Side-chain changes in a minibinder against a Dabb family protein

The site on this Dabb family protein from Fibrella poses a mixed chemical problem. Its helical surface places acidic side chains beside small and branched nonpolar ones, while nearby strands and a loop add aromatic and aliphatic groups. A binder must cover the nonpolar surface without leaving charges cut off from water or a partner.

Target sequence: MFLHSVYFWLSNPESTDDRAALQAGLESLRGISAIQTAYIGTPAETRRPVIDHSYDLSLVLAFADKAAHDVYQDHPVHLEFVAECKHLWSQVKIYDVDAK

Starting binder, 87 residues: GLKRLKKKEKKLVKLYRRALRALKRKKLRKARRLLKKFHRRWGRLKKEYKRAGVSRREYEKMRRKFAAKAIRLIKEARKLGFDEFYV

Co-folded model of the target and the binder:
Amino acid sequence: MFLHSVYFWLSNPESTDDRAALQAGLESLRGISAIQTAYIGTPAETRRPVIDHSYDLSLVLAFADKAAHDVYQDHPVHLEFVAECKHLWSQVKIYDVDAK
Amino acid sequence: GLKRLKKKEKKLVKLYRRALRALKRKKLRKARRLLKKFHRRWGRLKKEYKRAGVSRREYEKMRRKFAAKAIRLIKEARKLGFDEFYV
Repeated sequence: MFLHSVYFWLSNPESTDDRAALQAGLESLRGISAIQTAYIGTPAETRRPVIDHSYDLSLVLAFADKAAHDVYQDHPVHLEFVAECKHLWSQVKIYDVDAK
Repeated sequence: GLKRLKKKEKKLVKLYRRALRALKRKKLRKARRLLKKFHRRWGRLKKEYKRAGVSRREYEKMRRKFAAKAIRLIKEARKLGFDEFYV
């Protein structure tokens, strides 16, 4: 199992329109068949010093393997998402996991 | 109005051409700066189109034109090792 976890910081965190646009863009990715499971979310209600809750939105994707993840990265739907939404975030952080 | 928005489209096409040229010439810092500017300006243009209340057909025509250009820029940037377009 390959897990692709992405955390987005909005360029304008106070903009409800920008937040909604990124949310909608992330939802559009669900149709990519290479994705086994998709979770789109926000920081949970946990507060400890070790917990980074400073991001605005998260995308957690499960793939069968790295090859399926590479198909996702080159998929036309994903390319359109990046093209449409790149301006909405100022920072991303990505954790790729080889999960057994 | 639509005329003012079409002027902004022409400026955005020029910015696209500059960004693509910088990528083709491997001027990496210039290309990165121009790509950031292109995405920011297109995002703003999309909002201005919606506020102007133009027809769905006019909006989609603009959106499809610049989506295709943005995708071309992303593909060229990836060839040069830019990683800010992988999410």

All structures here are computed, so every effect on binding is a prediction, not a measurement.

The binder's second and third helices lie against the target's helical surface, and its terminal loop reaches the strands. Each design changes binder residues in the parent, the best design so far, and changes carry forward only where stated.

1. The Arg63 to Tyr variant is predicted to bind the target worse than the parent. In the third helix, Arg63 forms salt bridges with target Glu80 and Glu84. Tyrosine hydrogen bonds to both and rests against them, but a neutral side chain probably complements this acidic pair less well.

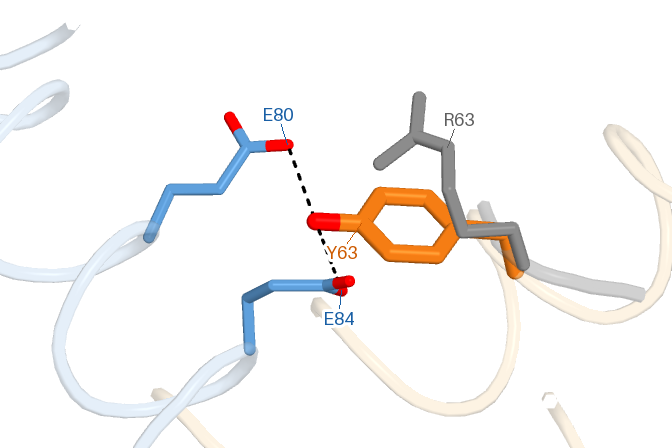
Binder Arg63 to Tyr, with the old side chain gray, the new one orange, and target Glu80 and Glu84 blue. Throughout, dashed lines are the polar contacts of just the one model drawn; only those that persist from model to model count as bonds in the text.

2. For Arg63 to Tyr with Val87 to Thr, the computed result is a loss of binding relative to the parent. The terminal Val87 nestles among target Phe8, Phe81, Trp89 and Val92. The more polar threonine hydrogen bonds to target His78 but gives up Phe81 and Val92. Since Tyr63 is unfavorable alone, the threonine's share is uncertain.

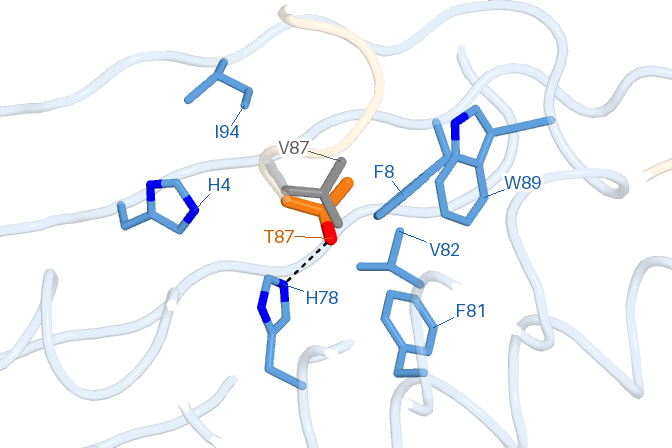
Binder Val87 to Thr, with target residues including Phe8, His78, Phe81 and Trp89.

3. Trp42 to Phe leaves the binder's predicted hold on the target as it was. Trp42, in the second helix, lies against target Ala83 and Glu84. The smaller ring keeps only Glu84, suggesting that its reach to Ala83 is dispensable.

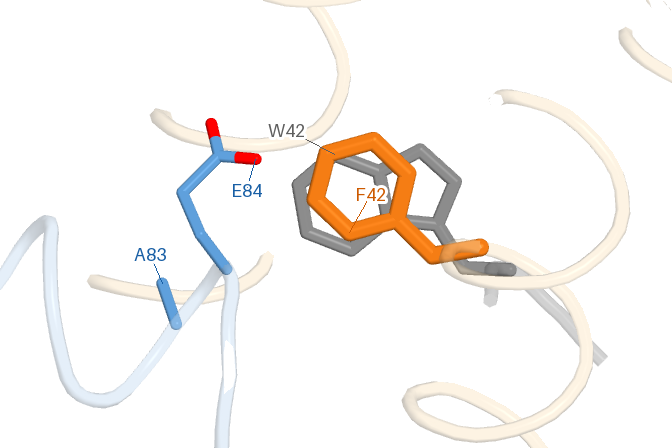
Binder Trp42 to Phe, beside target Ala83 and Glu84.

4. On this prediction, Arg78 to Leu with Tyr86 to Pro would make binding weaker. Arg78, in the third helix, pairs with target Asp74 and hydrogen bonds to the backbone of target Gln73, whereas leucine finds no lasting partner. In the loop, proline only grazes the target Gln73 that tyrosine covers. Either loss could contribute.

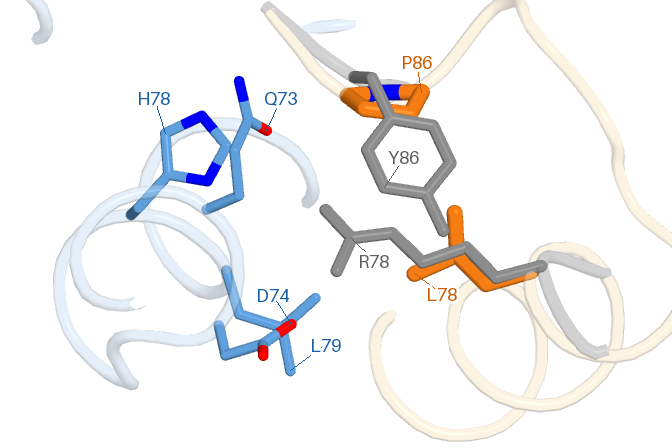
Binder Arg78 to Leu and Tyr86 to Pro, with target Gln73, Asp74, His78 and Leu79.

5. The variant with Lys46 to Met and Ile71 to Phe is predicted to bind far worse. Lys46, in the second helix, engages both the carboxylate and backbone of target Glu84, while methionine merely lies against it. In the third helix, Phe71 retains isoleucine's contacts with target Leu79 and Glu80 and adds Ala83. Lost polar bonds or the ring's bulk may be responsible, but neither is isolated.

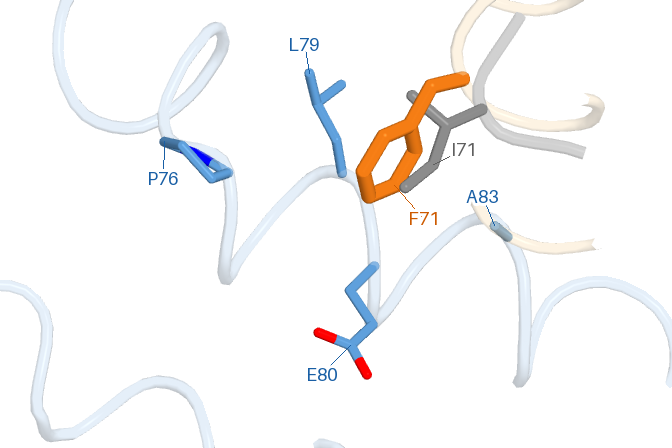
Binder Ile71 to Phe, with target Pro76, Leu79, Glu80 and Ala83.

6. For His39 to Phe, the computed result is a gain in binding over the parent. This second-helix position keeps its contact with target Lys86 and now also covers target Ala83. A nonpolar ring plausibly suits the alanine methyl and the lysine's hydrocarbon stem better than imidazole does. This design becomes the parent.

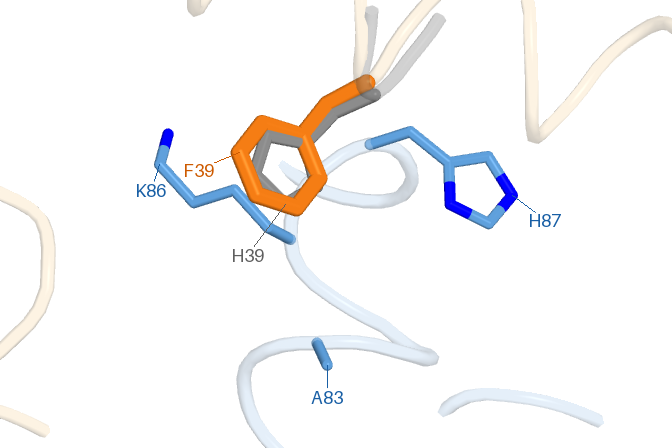
Binder His39 to Phe, with target Ala83, Lys86 and His87.

7. Gly43 to Asn with Arg78 to Gln leaves the modelled hold looser than the parent's. In the second helix, Asn43 hydrogen bonds to target His87, which glycine hardly reaches. Gln78, however, loses arginine's bonds to target Gln73 and Asp74, and binder Lys47 parts from target Asp18. The lost charge pairs may outweigh the new bond.

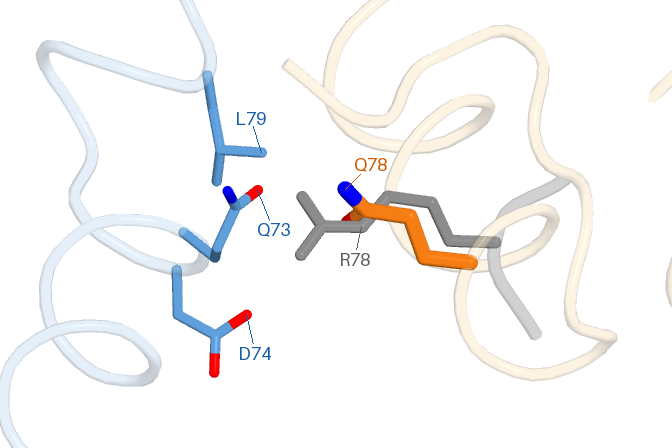
Binder Arg78 to Gln, with target Gln73, Asp74 and Leu79.

8. On this prediction, Phe85 to Met would make binding essentially no different. In the terminal loop, phenylalanine touches target Val82 and Lys86, and methionine keeps only Lys86. Neighboring binder residues also shed contacts, perhaps offset by a new backbone hydrogen bond from binder Glu84 to target Lys86.

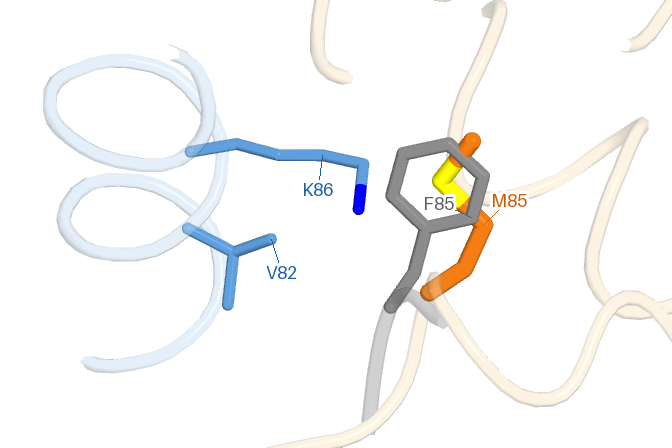
Binder Phe85 to Met, with target Val82 and Lys86.

9. The Trp42 to Phe variant, now made in the parent carrying Phe39, is expected to bind about equally. The ring again keeps target Glu84 and releases target Ala83, so either aromatic appears adequate.

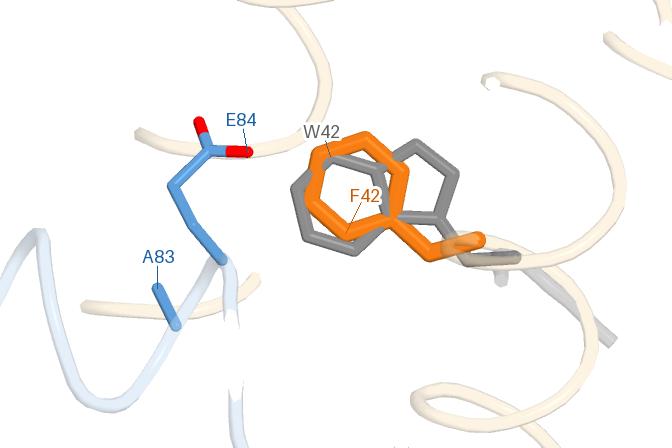
Binder Trp42 to Phe, with target Ala83 and Glu84.

10. For Gly43 to Ile with Lys47 to Arg, the computed result is a loss of binding relative to the parent. Isoleucine settles against target His87, but arginine, despite its charge, does not maintain lysine's salt bridge to target Asp18. As in design 7, binder Phe39 leaves target Lys86 and binder Lys46 loses the backbone of target Glu84. A side chain at position 43 may therefore disturb its neighbors, though neither design tests this alone.

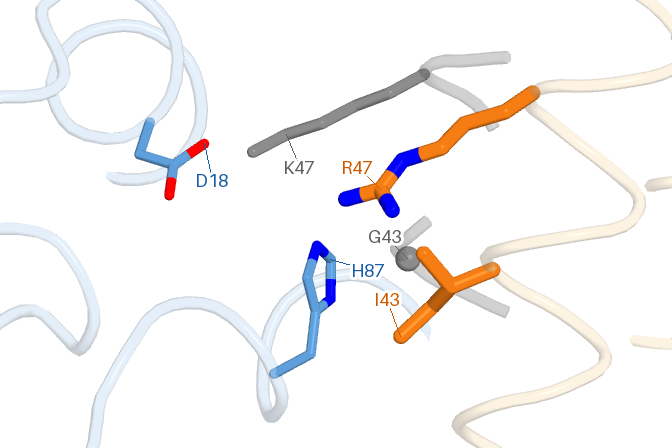
Binder Gly43 to Ile and Lys47 to Arg, with target Asp18 and His87.

11. Lys46 to Leu leaves the predicted hold much as it was. Leucine trades the polar bonds to target Glu84 for packing against target Glu80 and Glu84. The binder shifts, losing its salt bridge to target Asp18 while its second helix gains contacts with target Leu79, Val82 and His87. These may compensate, so losing lysine's bonds need not explain design 5.

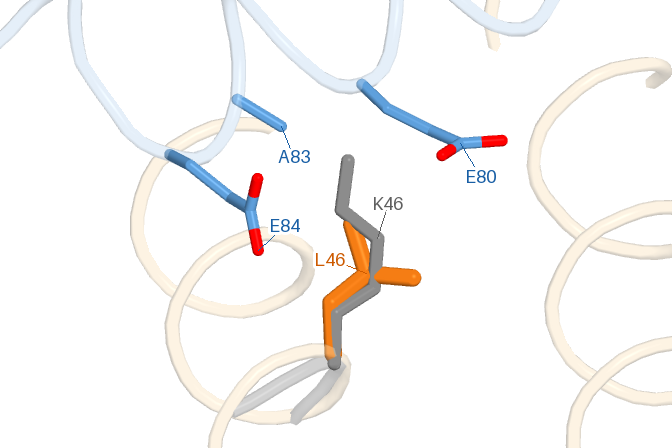
Binder Lys46 to Leu, with the old binder superimposed on the new pose, beside target Glu80, Ala83 and Glu84.

12. On this prediction, Lys46 to Arg with Ala67 to Leu would make binding stronger. Arginine keeps the hydrogen bond to the backbone of target Glu84 and lies along that residue in place of the salt bridge. In the third helix, leucine meets target Glu80, which alanine only brushes. Fuller packing over the glutamates may explain the gain, though neither change can be credited alone. Both carry forward into the new parent.

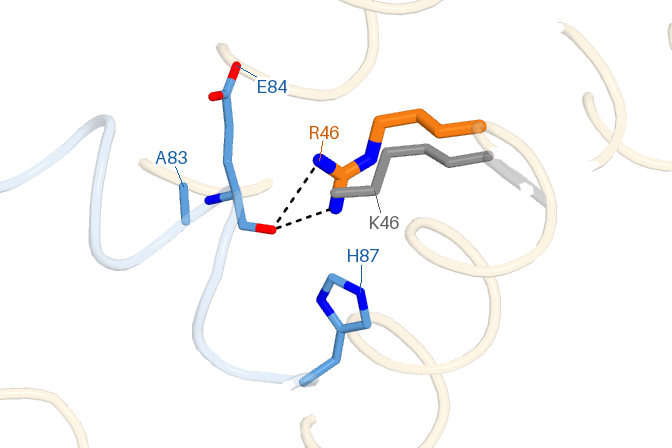
Binder Lys46 to Arg, with target Ala83, Glu84 and His87.

13. The Arg40 to Met variant is predicted to bind about as well as the parent. Either side chain at this second-helix position only skims target His87, which probably explains why removing the charge matters little.

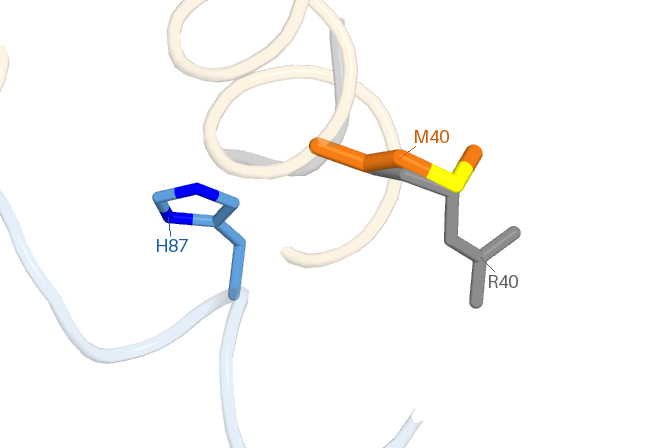
Binder Arg40 to Met, near target His87.

14. For Ile74 to Leu, the computed result is a loss of binding relative to the parent. Both isomers reach from the third helix to target Val82 and Ala83, and contacts elsewhere are both gained and lost. The contacts offer no clear explanation, although the position of the branch may affect the fit.

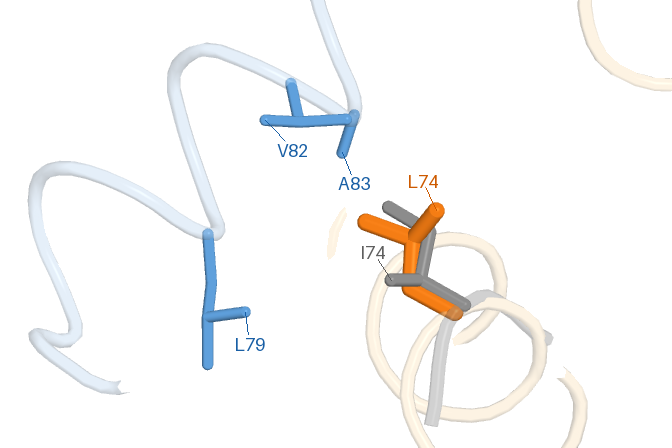
Binder Ile74 to Leu, with target Leu79, Val82 and Ala83.

15. Trp42 to Arg leaves the modelled hold looser than the parent's. Arginine forms a salt bridge with target Glu84 and a hydrogen bond to the backbone of target Ala83, replacing the ring's packing against both. Since phenylalanine is tolerated, an aromatic face seems more useful here than polar bonds, which must compete with water.

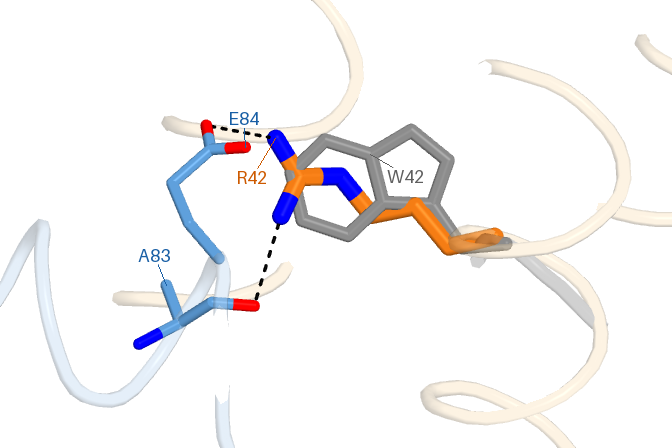
Binder Trp42 to Arg, with target Ala83 and Glu84.

16. On this prediction, Trp42 to Val with Val87 to Tyr would make binding much weaker. Val42 has no persistent contact with the target. Tyr87 keeps target Trp89 and Val92 but leaves target Phe8 and Phe81, instead touching target Val82 and hydrogen bonding to target Lys86. One side chain is plausibly too short and the other too large, but their effects cannot be separated.

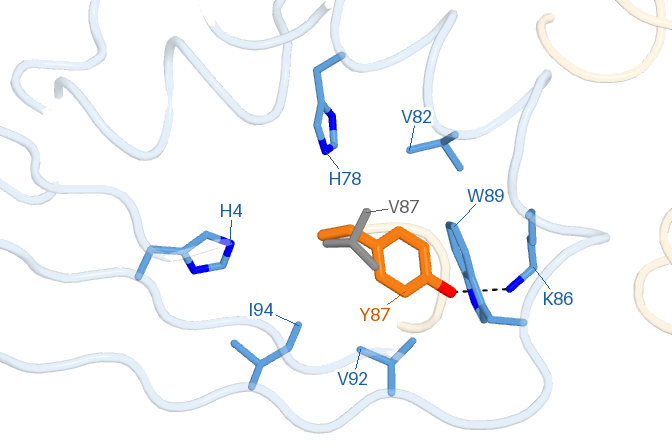
Binder Val87 to Tyr, with target residues including Val82, Lys86, Trp89 and Val92.

The best design overall is design 12, which carries His39 to Phe, Lys46 to Arg and Ala67 to Leu. It is predicted to bind better than the starting binder, and its interface is modelled with confidence.

Final sequence: GLKRLKKKEKKLVKLYRRALRALKRKKLRKARRLLKKFFRRWGRLRKEYKRAGVSRREYEKMRRKFLAKAIRLIKEARKLGFDEFYV

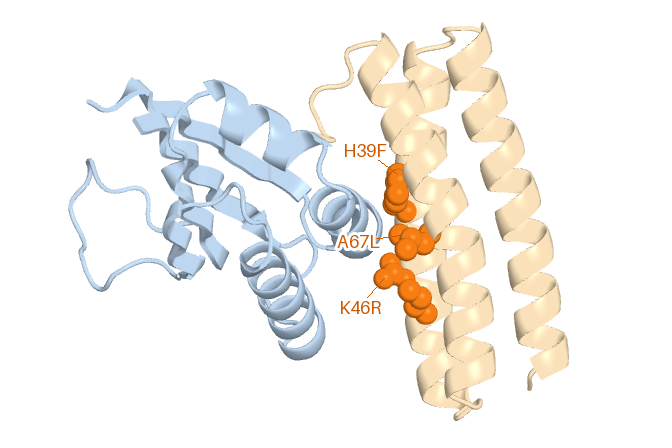
The final complex, with the target pale blue, the binder pale orange, and side chains that differ from the start shown as orange spheres.

The predictions favor nonpolar cover over the target helix from Glu80 to Lys86. The binder supplies this with phenylalanine at 39, an aromatic ring at 42, isoleucine at 74, and Leu67 in combination with Arg46. Around that patch they favor retaining positive side chains opposite acids: binder Arg63 at target Glu80 and Glu84 and, on evidence from paired changes only, binder Arg78 at target Asp74 and binder Lys47 at target Asp18. A small nonpolar residue, the binder's Val87, appears to suit the target's aromatic cluster, while binder positions 40 and 85 tolerate methionine.

In the binder, the predictions disfavor tyrosine at 63, arginine at 42 and leucine at 74. Less certainly, because the changes come in pairs, they argue against enlarging Gly43 or Ile71, shortening Trp42 to valine, placing proline at 86, or making Val87 polar or bulky. Added hydrogen bonds alone are a poor guide here, since several designs gain them and are still predicted to bind worse.